# Mutating a minibinder against the UBX domain of UBX domain-containing protein 6

Target, from Caenorhabditis elegans: YRYKYTLIRVRLPGNLLMQGVFGCHEPFSAVRVFVASTLSDALSTSEFTLRDAASQLVEDESASLAQLSLAPAALLHV

Starting 72-residue minibinder: DDNLRYKAPYRLENGGIFFVVHNTLEGAKKILKEALEEFKESREELLNYMSEEEIEEIERSLESYAKYLEEQ

The two are predicted to dock like this:
């Protein structure tokens, strides 16, 4: 696999955008933790879903970002 | 160690962008430079997912964040 890194962008409510660089072999849970820490500070909630560009739930917490086809870049939605 | 991130909020005028790169400032600088180089090398593949304008916006945001970290 060619890529070491993945750029993950996450669209939040209120027209906010989060952006982070992840290792492509990191588990999806790393992205969820990144989003959760922002939401708990700003929105006082830890409950949320993440969807890909096709509005499909991304639920496999243990799959790597590369396995989920999120490398080299992806946009997710809350 | 790959799960630890240096969090530095960075906002664009039309929305908020937060960069999470590494658990130390020096590590964040290094990874961000590597990721920017890799992102630029991936341009042809990225055009399958996004417009040239979005690629350039992302490159600009990564370069801007890299400069921000160098000044810290």
């Amino acid at each position: 696999y060619r890529y070491k890194y993945t750029l993950i962008r996450v669209r939040l409510p209120g027209n906010l955008l989060m952006q982070g660089v992840f290792g492509c072999h990191e588990p999806f849970s790393a992205v969820r933790v990144f989003v959760a820490s922002t939401l708990s500070d700003a929105l006082s909630t830890s409950e949320f879903t993440l969807r890909d560009a096709a509005s499909q739930l991304v639920e496999d917490e243990s799959a790597s970002l590369a396995q989920l086809s999120l490398a080299p870049a992806a946009l997710l939605h809350v | 160690d790959d799960n630890l991130r240096y969090k530095a909020p960075y906002r664009l005028e039309n929305g908020g962008i937060f960069f999470v790169v590494h658990n130390t400032l020096e590590g964040a600088k290094k990874i961000l430079k590597e990721a920017l180089e890799e992102f630029k090398e991936s341009r042809e593949e990225l055009l399958n997912y996004m417009s040239e304008e979005e690629i350039e916006e992302i490159e600009r945001s990564l370069e801007s964040y890299a400069k921000y970290l160098e000044e810290q």

The site covered an edge and a face of the target's β-sheet. In the starting model, the binder's first strand paired with the edge at target Leu17 and Gln19. Its first helix lay across target Tyr3, Lys4, Tyr5, Val21 and Pro72, and its second helix reached target Leu7, Arg9 and Gln19. All structures and binding outcomes here were computed, and none was checked by experiment. Each design was made from, and compared with, the best one so far (the incumbent), and all mutations were in the binder.

1. The predicted outcome of K30E for engagement of the target was no change. Binder position 30, in the first helix, made no lasting contact as either lysine or glutamate, which probably explained why reversing its charge mattered so little. The starting design remained the incumbent.

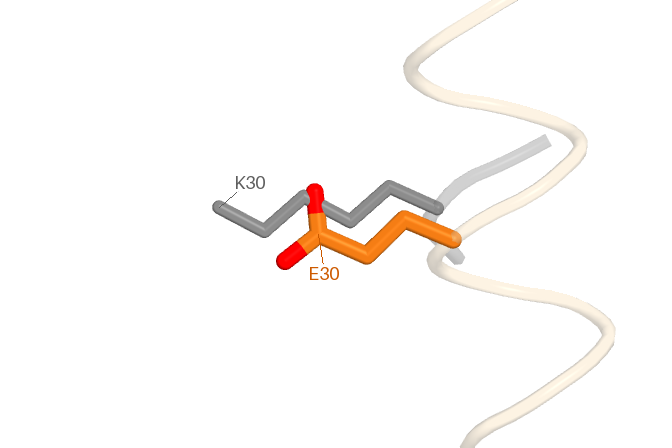
K30E, with the old side chain in gray and the new in orange; target residues, blue in close-ups, are too distant to be drawn here. In every panel, a dashed line is a polar contact in that particular model; only those that persist from model to model count as bonds in the text.

2. In the computational screen, E34L was predicted to weaken binding. Binder Glu34, in the first helix, had rested against target Tyr5 and hydrogen-bonded to it. With leucine there, the binder could not be placed reliably on the target. Leucine offers a nonpolar surface but no side-chain hydrogen bond, so the polar end of the glutamate may have helped to position the helix. The mutation was dropped.

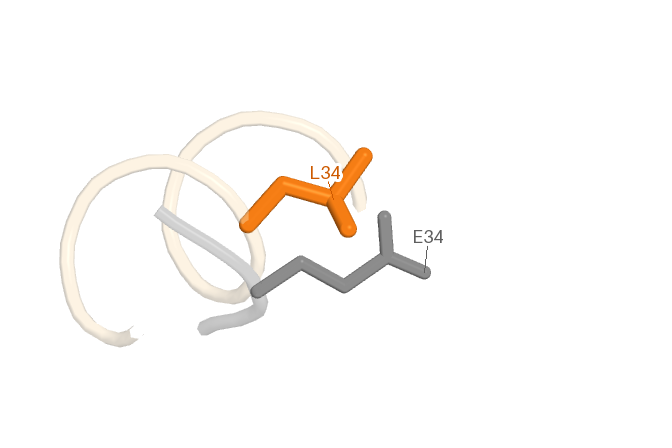
E34L, with the old binder laid onto the new pose and no target residue near enough to draw.

3. The E38Q variant was improved in predicted binding. Binder Glu38, in the first helix, had touched target Tyr3 and Lys4 and hydrogen-bonded to the backbone of target Lys4 and Tyr5. Gln38 kept those bonds and lay against both tyrosines. An amide can donate as well as accept hydrogen bonds and is easier to bury than a carboxylate, which may have helped in this background. This design became the incumbent.

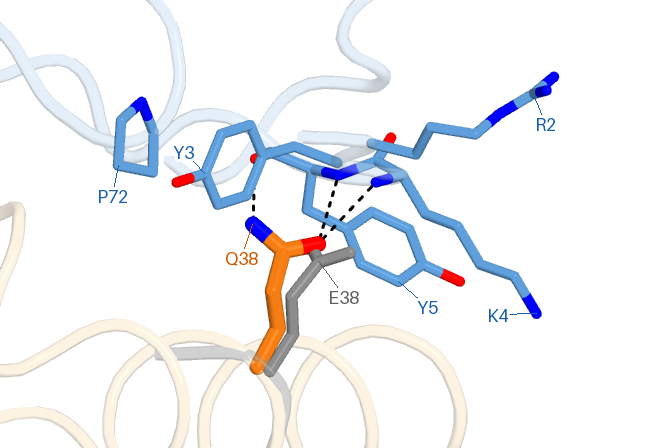
E38Q beside target Arg2, Tyr3, Lys4, Tyr5 and Pro72.

4. Relative to the incumbent, H22K was expected to be neutral for binding. Neither histidine nor lysine at this binder loop position held on to the target. A contact appeared elsewhere, between binder Ile17 and target Thr38, without evident benefit, and the mutation was not kept.

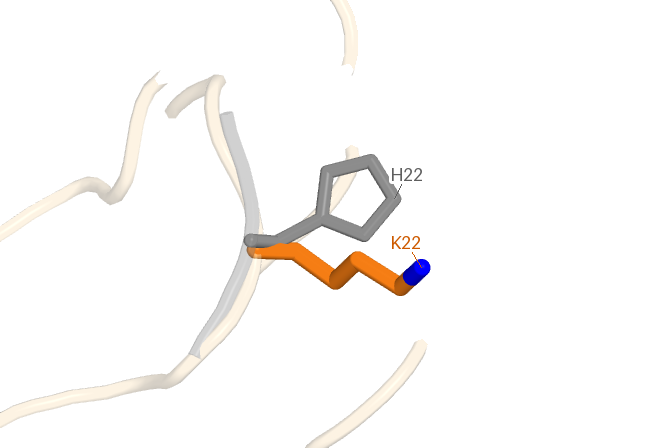
H22K, with no target residue close enough to draw.

5. Introduced into the incumbent, E45D preserved modelled binding. Binder Glu45, in the first helix, had leaned on target Tyr3 and hydrogen-bonded to it. The shorter aspartate kept the hydrogen bond but settled against target Arg2, forming a salt bridge. Either acid apparently suited this target loop, with one contact traded for another. The incumbent stood.

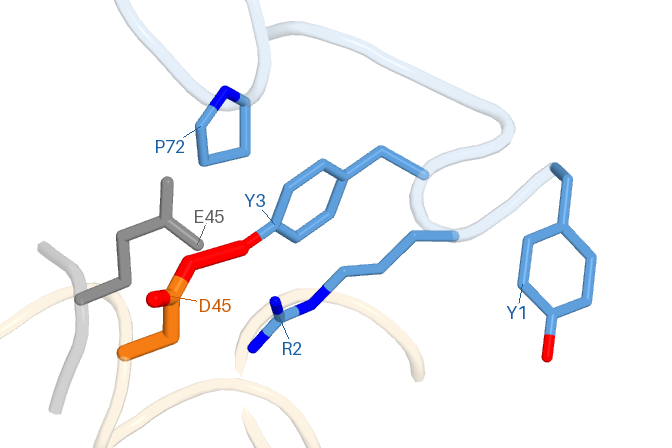
E45D beside target Tyr1, Arg2, Tyr3 and Pro72.

6. The computed outcome of K7T/F18Y/F19L was a probably less stable complex. Binder Lys7, in a loop, had made a hydrogen bond to target Ser37 and a salt bridge to target Asp41, and threonine made neither. In the binder strand, Phe18 had only grazed target Gln19, whereas Tyr18 paired its backbone with target Leu17 and Gln19 and touched target Thr38. Binder Leu19 contacted target Gln19 but lacked the backbone bond of Phe19. The losses may have outweighed the gains, although this design could not separate the three mutations. None was kept.

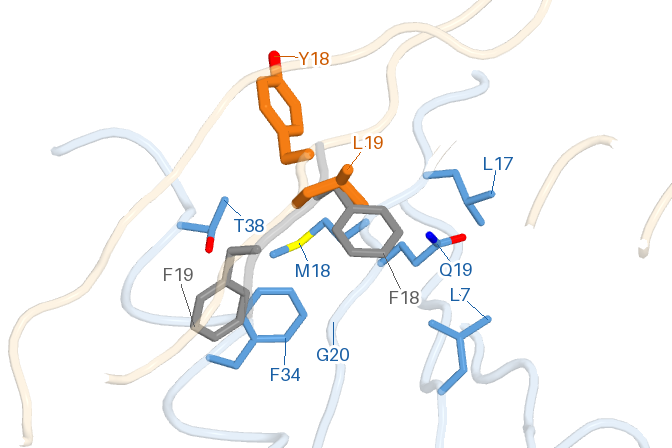
F18Y/F19L with target Leu7, Leu17, Met18, Gln19, Gly20, Phe34 and Thr38.

7. For G16I/F19Y/V21S, the predicted result was improved engagement of the target. Binder Ile16 rested on target Leu17, which glycine had scarcely reached. Binder Tyr19 kept the backbone bond to target Gln19, added one to target Val21 and met target Phe34. In the following binder loop, where valine had made no lasting contact, Ser21 paired its backbone with target Val21 and hydrogen-bonded to target Glu26. Longer strand pairing with side-chain support at both ends was a plausible cause, but no single mutation could be credited. All three entered the incumbent.

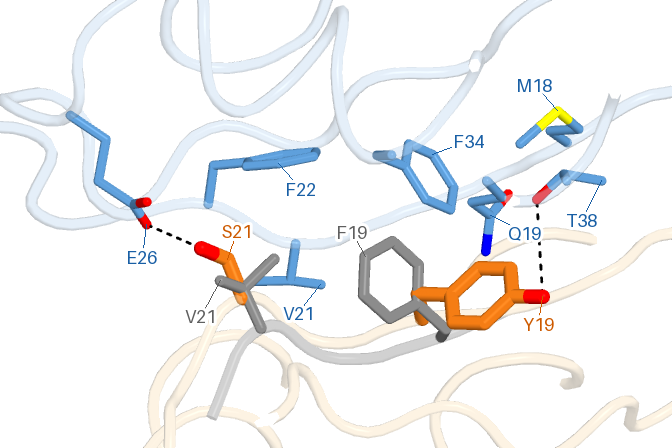
F19Y/V21S with target Met18, Gln19, Val21, Phe22, Glu26, Phe34 and Thr38.

8. A35V/Y49T/E70L was predicted to leave binding unchanged. Binder Ala35, in the first helix, had sat against target Tyr5 and Val21, and valine retained only the tyrosine contact. Threonine at binder loop position 49 gave up the contact of Tyr49 with target Pro72, while position 70 in the second helix stayed off the interface. New nonpolar contacts with target Ala73 and Leu7 may have offset the losses. The incumbent was retained.

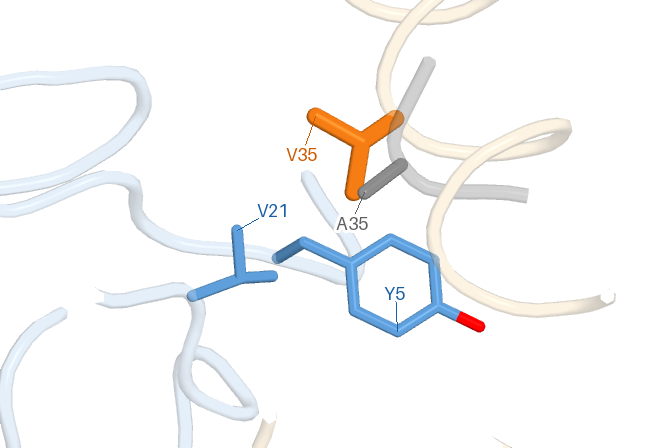
A35V beside target Tyr5 and Val21.

9. In modelled binding, the A35F variant was probably impaired. The ring reached target Thr6 and Leu7 as well as the alanine's partners, Tyr5 and Val21. However, binder Gln38 no longer lay against target Tyr5, binder Ile58 left target Leu7, and binder Ser21 lost its bond to target Glu26. The bulky side chain seemed to gain its contacts at the expense of others, and Ala35 stayed.

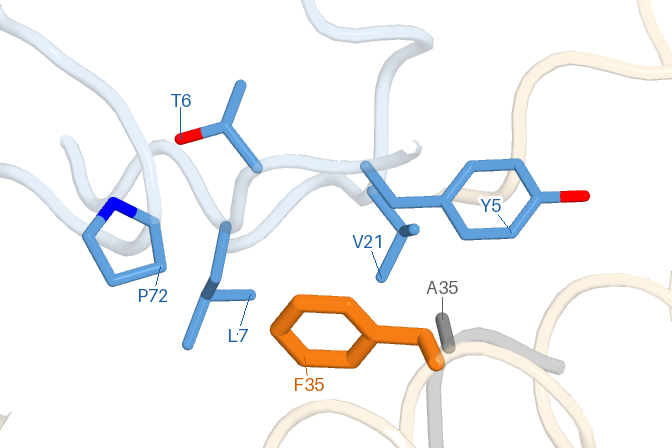
A35F with target Tyr5, Thr6, Leu7, Val21 and Pro72.

10. H22K, tried on the newer incumbent, was again expected to be neutral for binding. The loop position still made no lasting contact. Elsewhere, binder Asp1 approached the like-charged target Asp41, and binder Glu34 lost a salt bridge to target Lys4, with no apparent net cost. His22 was retained.

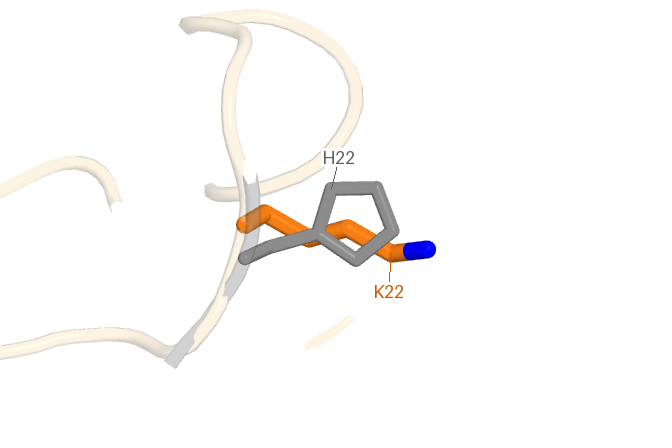
H22K, with no target residue within drawing distance.

11. Built into the incumbent, E41Y tightened predicted binding. Neither glutamate nor tyrosine at this first-helix position made a persistent target contact, so direct contacts did not explain the gain. Further along the binder, Ser42 met target Pro72, Tyr49 hydrogen-bonded to the backbone of target Ala73, and Met50 touched that same alanine. The mutation may have indirectly seated the end of the helix against this target loop. It was carried forward.

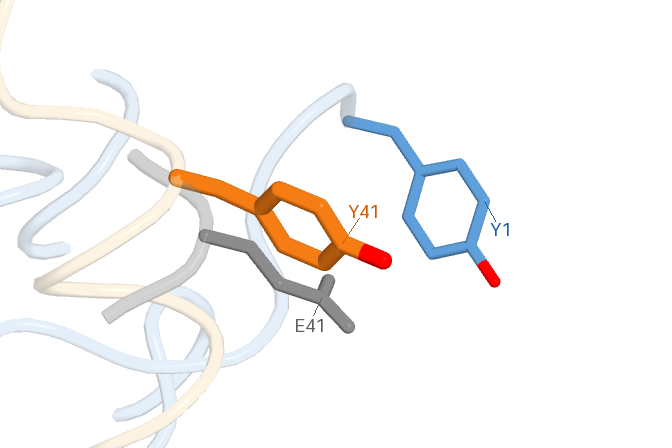
E41Y near target Tyr1.

12. The computed outcome of N14M/E34W/A35W was a greatly destabilized complex, with no dependable placement of the binder. Binder Asn14, in a loop, had only brushed target Asn15, Leu16 and Leu17. Binder Glu34 had engaged target Lys4 and Tyr5, and binder Ala35 had fitted against target Tyr5 and Val21. Adjacent tryptophans plausibly overfilled this close approach while removing the glutamate's polar bonds, though no mutation was isolated. The design was discarded.

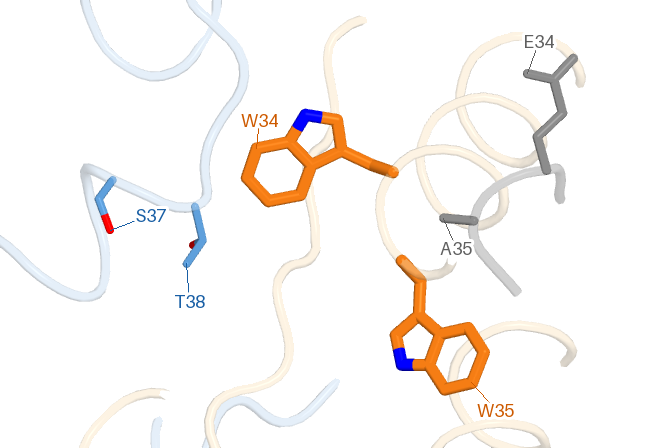
E34W/A35W, with the old binder laid onto the new pose and target Ser37 and Thr38 drawn.

13. The reversion Q38E brought no change in predicted engagement of the target. Glutamate kept the hydrogen bonds to the backbone of target Lys4 and Tyr5. It lay against target Tyr1, Tyr3 and Lys4 instead of Tyr3 and Tyr5, and also hydrogen-bonded to Tyr1. The advantage of glutamine in design 3 therefore seemed to depend on the background, with the Tyr1 contacts perhaps compensating here. The incumbent kept Gln38.

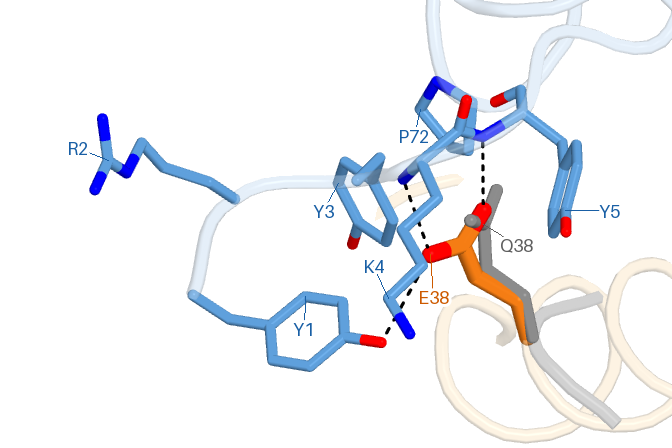
Q38E beside target Tyr1, Arg2, Tyr3, Lys4, Tyr5 and Pro72.

14. In the screen, D2N was predicted to leave binding as it was. This loop residue near the binder's N-terminus had no regular target partner as either acid or amide, so its charge was probably unimportant to the interface. The mutation was not adopted.

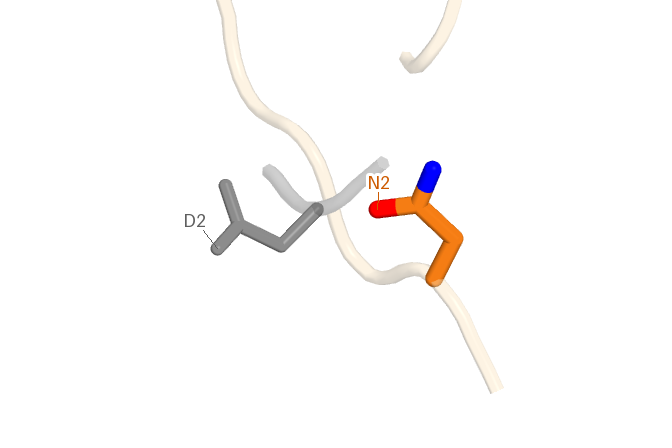
D2N, with the old binder laid onto the new pose and no target residue near enough to draw.

15. The A35G variant was severely impaired in predicted binding. Without the alanine methyl group, binder position 35 hardly reached target Tyr5 and Val21. The binder shifted, losing the backbone bonds from its Ile17 to target Gln19 and from its Tyr19 to target Val21. Glycine probably left a gap, and it also tends to destabilize helices. Taken with designs 8 and 9, this suggested a space that needed filling but had little room to spare. Ala35 stayed.

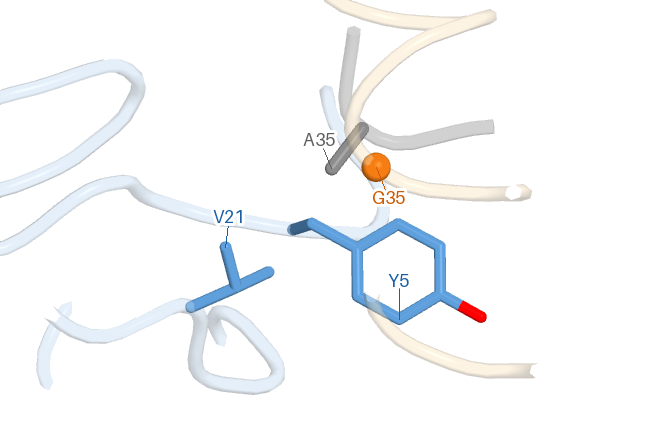
A35G beside target Tyr5 and Val21.

16. Compared with the incumbent, K7Q was expected to be highly detrimental to binding. Binder Lys7 had reached from its loop to a target helix, lying against Phe34, hydrogen-bonding to Ser37 and forming a salt bridge with Asp41. The shorter, uncharged glutamine sustained none of these, and binder Ser21 also lost its bonds to target Val21 and Glu26. Lysine's reach and charge probably both mattered, consistent with design 6. The mutation was rejected.

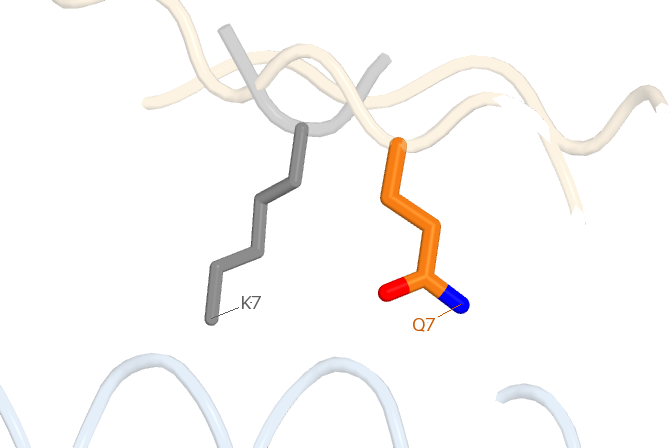
K7Q, with the old binder laid onto the new pose and no target residue close enough to show.

17. Placed in the incumbent, I31Y greatly loosened modelled binding. Binder Ile31, in the first helix, had rested on target Tyr5. Tyrosine kept that contact, added target Val21 and Phe22, and hydrogen-bonded to target Glu26 and the backbone of target Gly23. Along the same helix, however, binder Glu34 lost its salt bridge to target Lys4, binder Ala35 left target Val21, and binder Ser42 left target Tyr3. The larger ring may have levered the helix out of its seat. Ile31 was retained.

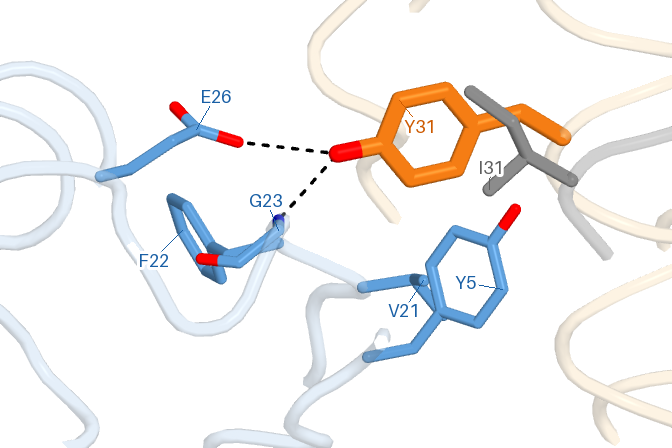
I31Y with target Tyr5, Val21, Phe22, Gly23 and Glu26.

The best overall was design 11, which carried G16I/F19Y/V21S/E38Q/E41Y. It was predicted to bind far better than the starting design, and its interface was modelled with moderate confidence.

Final sequence: DDNLRYKAPYRLENGIIFYVSHNTLEGAKKILKEALEQFKYSREELLNYMSEEEIEEIERSLESYAKYLEEQ

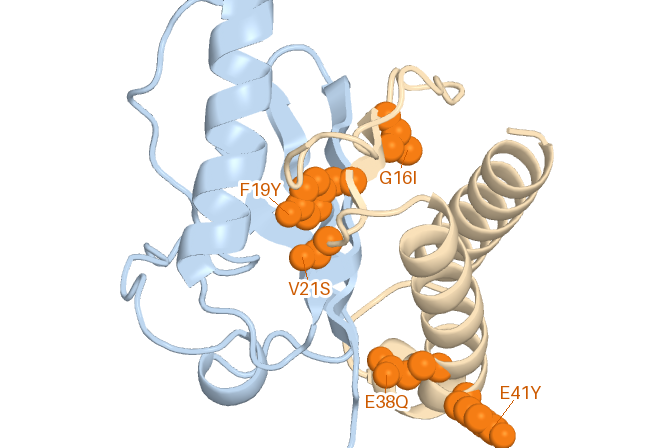
The final complex, with the target in pale blue, the binder in pale orange and side chains that differ from the start as orange spheres.

The predictions favored a binder strand paired, through residues 17, 19 and 21, with the backbone of target Leu17, Gln19 and Val21. Nonpolar Ile16, aromatic Tyr19 and small, polar Ser21 on the binder supported this pairing as a set. Binder position 7 did best with a long, positively charged lysine reaching target Ser37 and Asp41.

Against target Tyr5 and its neighbors, the models preferred a closely fitted binder helix: isoleucine at 31, hydrogen-bonding glutamate at 34, alanine at 35 (valine was tolerated in combination), and glutamine or, depending on background, glutamate at 38. Either acid served at binder position 45, and tyrosine was favored at 41 for no clear structural reason. The predictions argued against removing binder Lys7 or Glu34, placing glycine at 35, or putting aromatic bulk at 31 and probably 35, even where the larger side chain made more contacts of its own.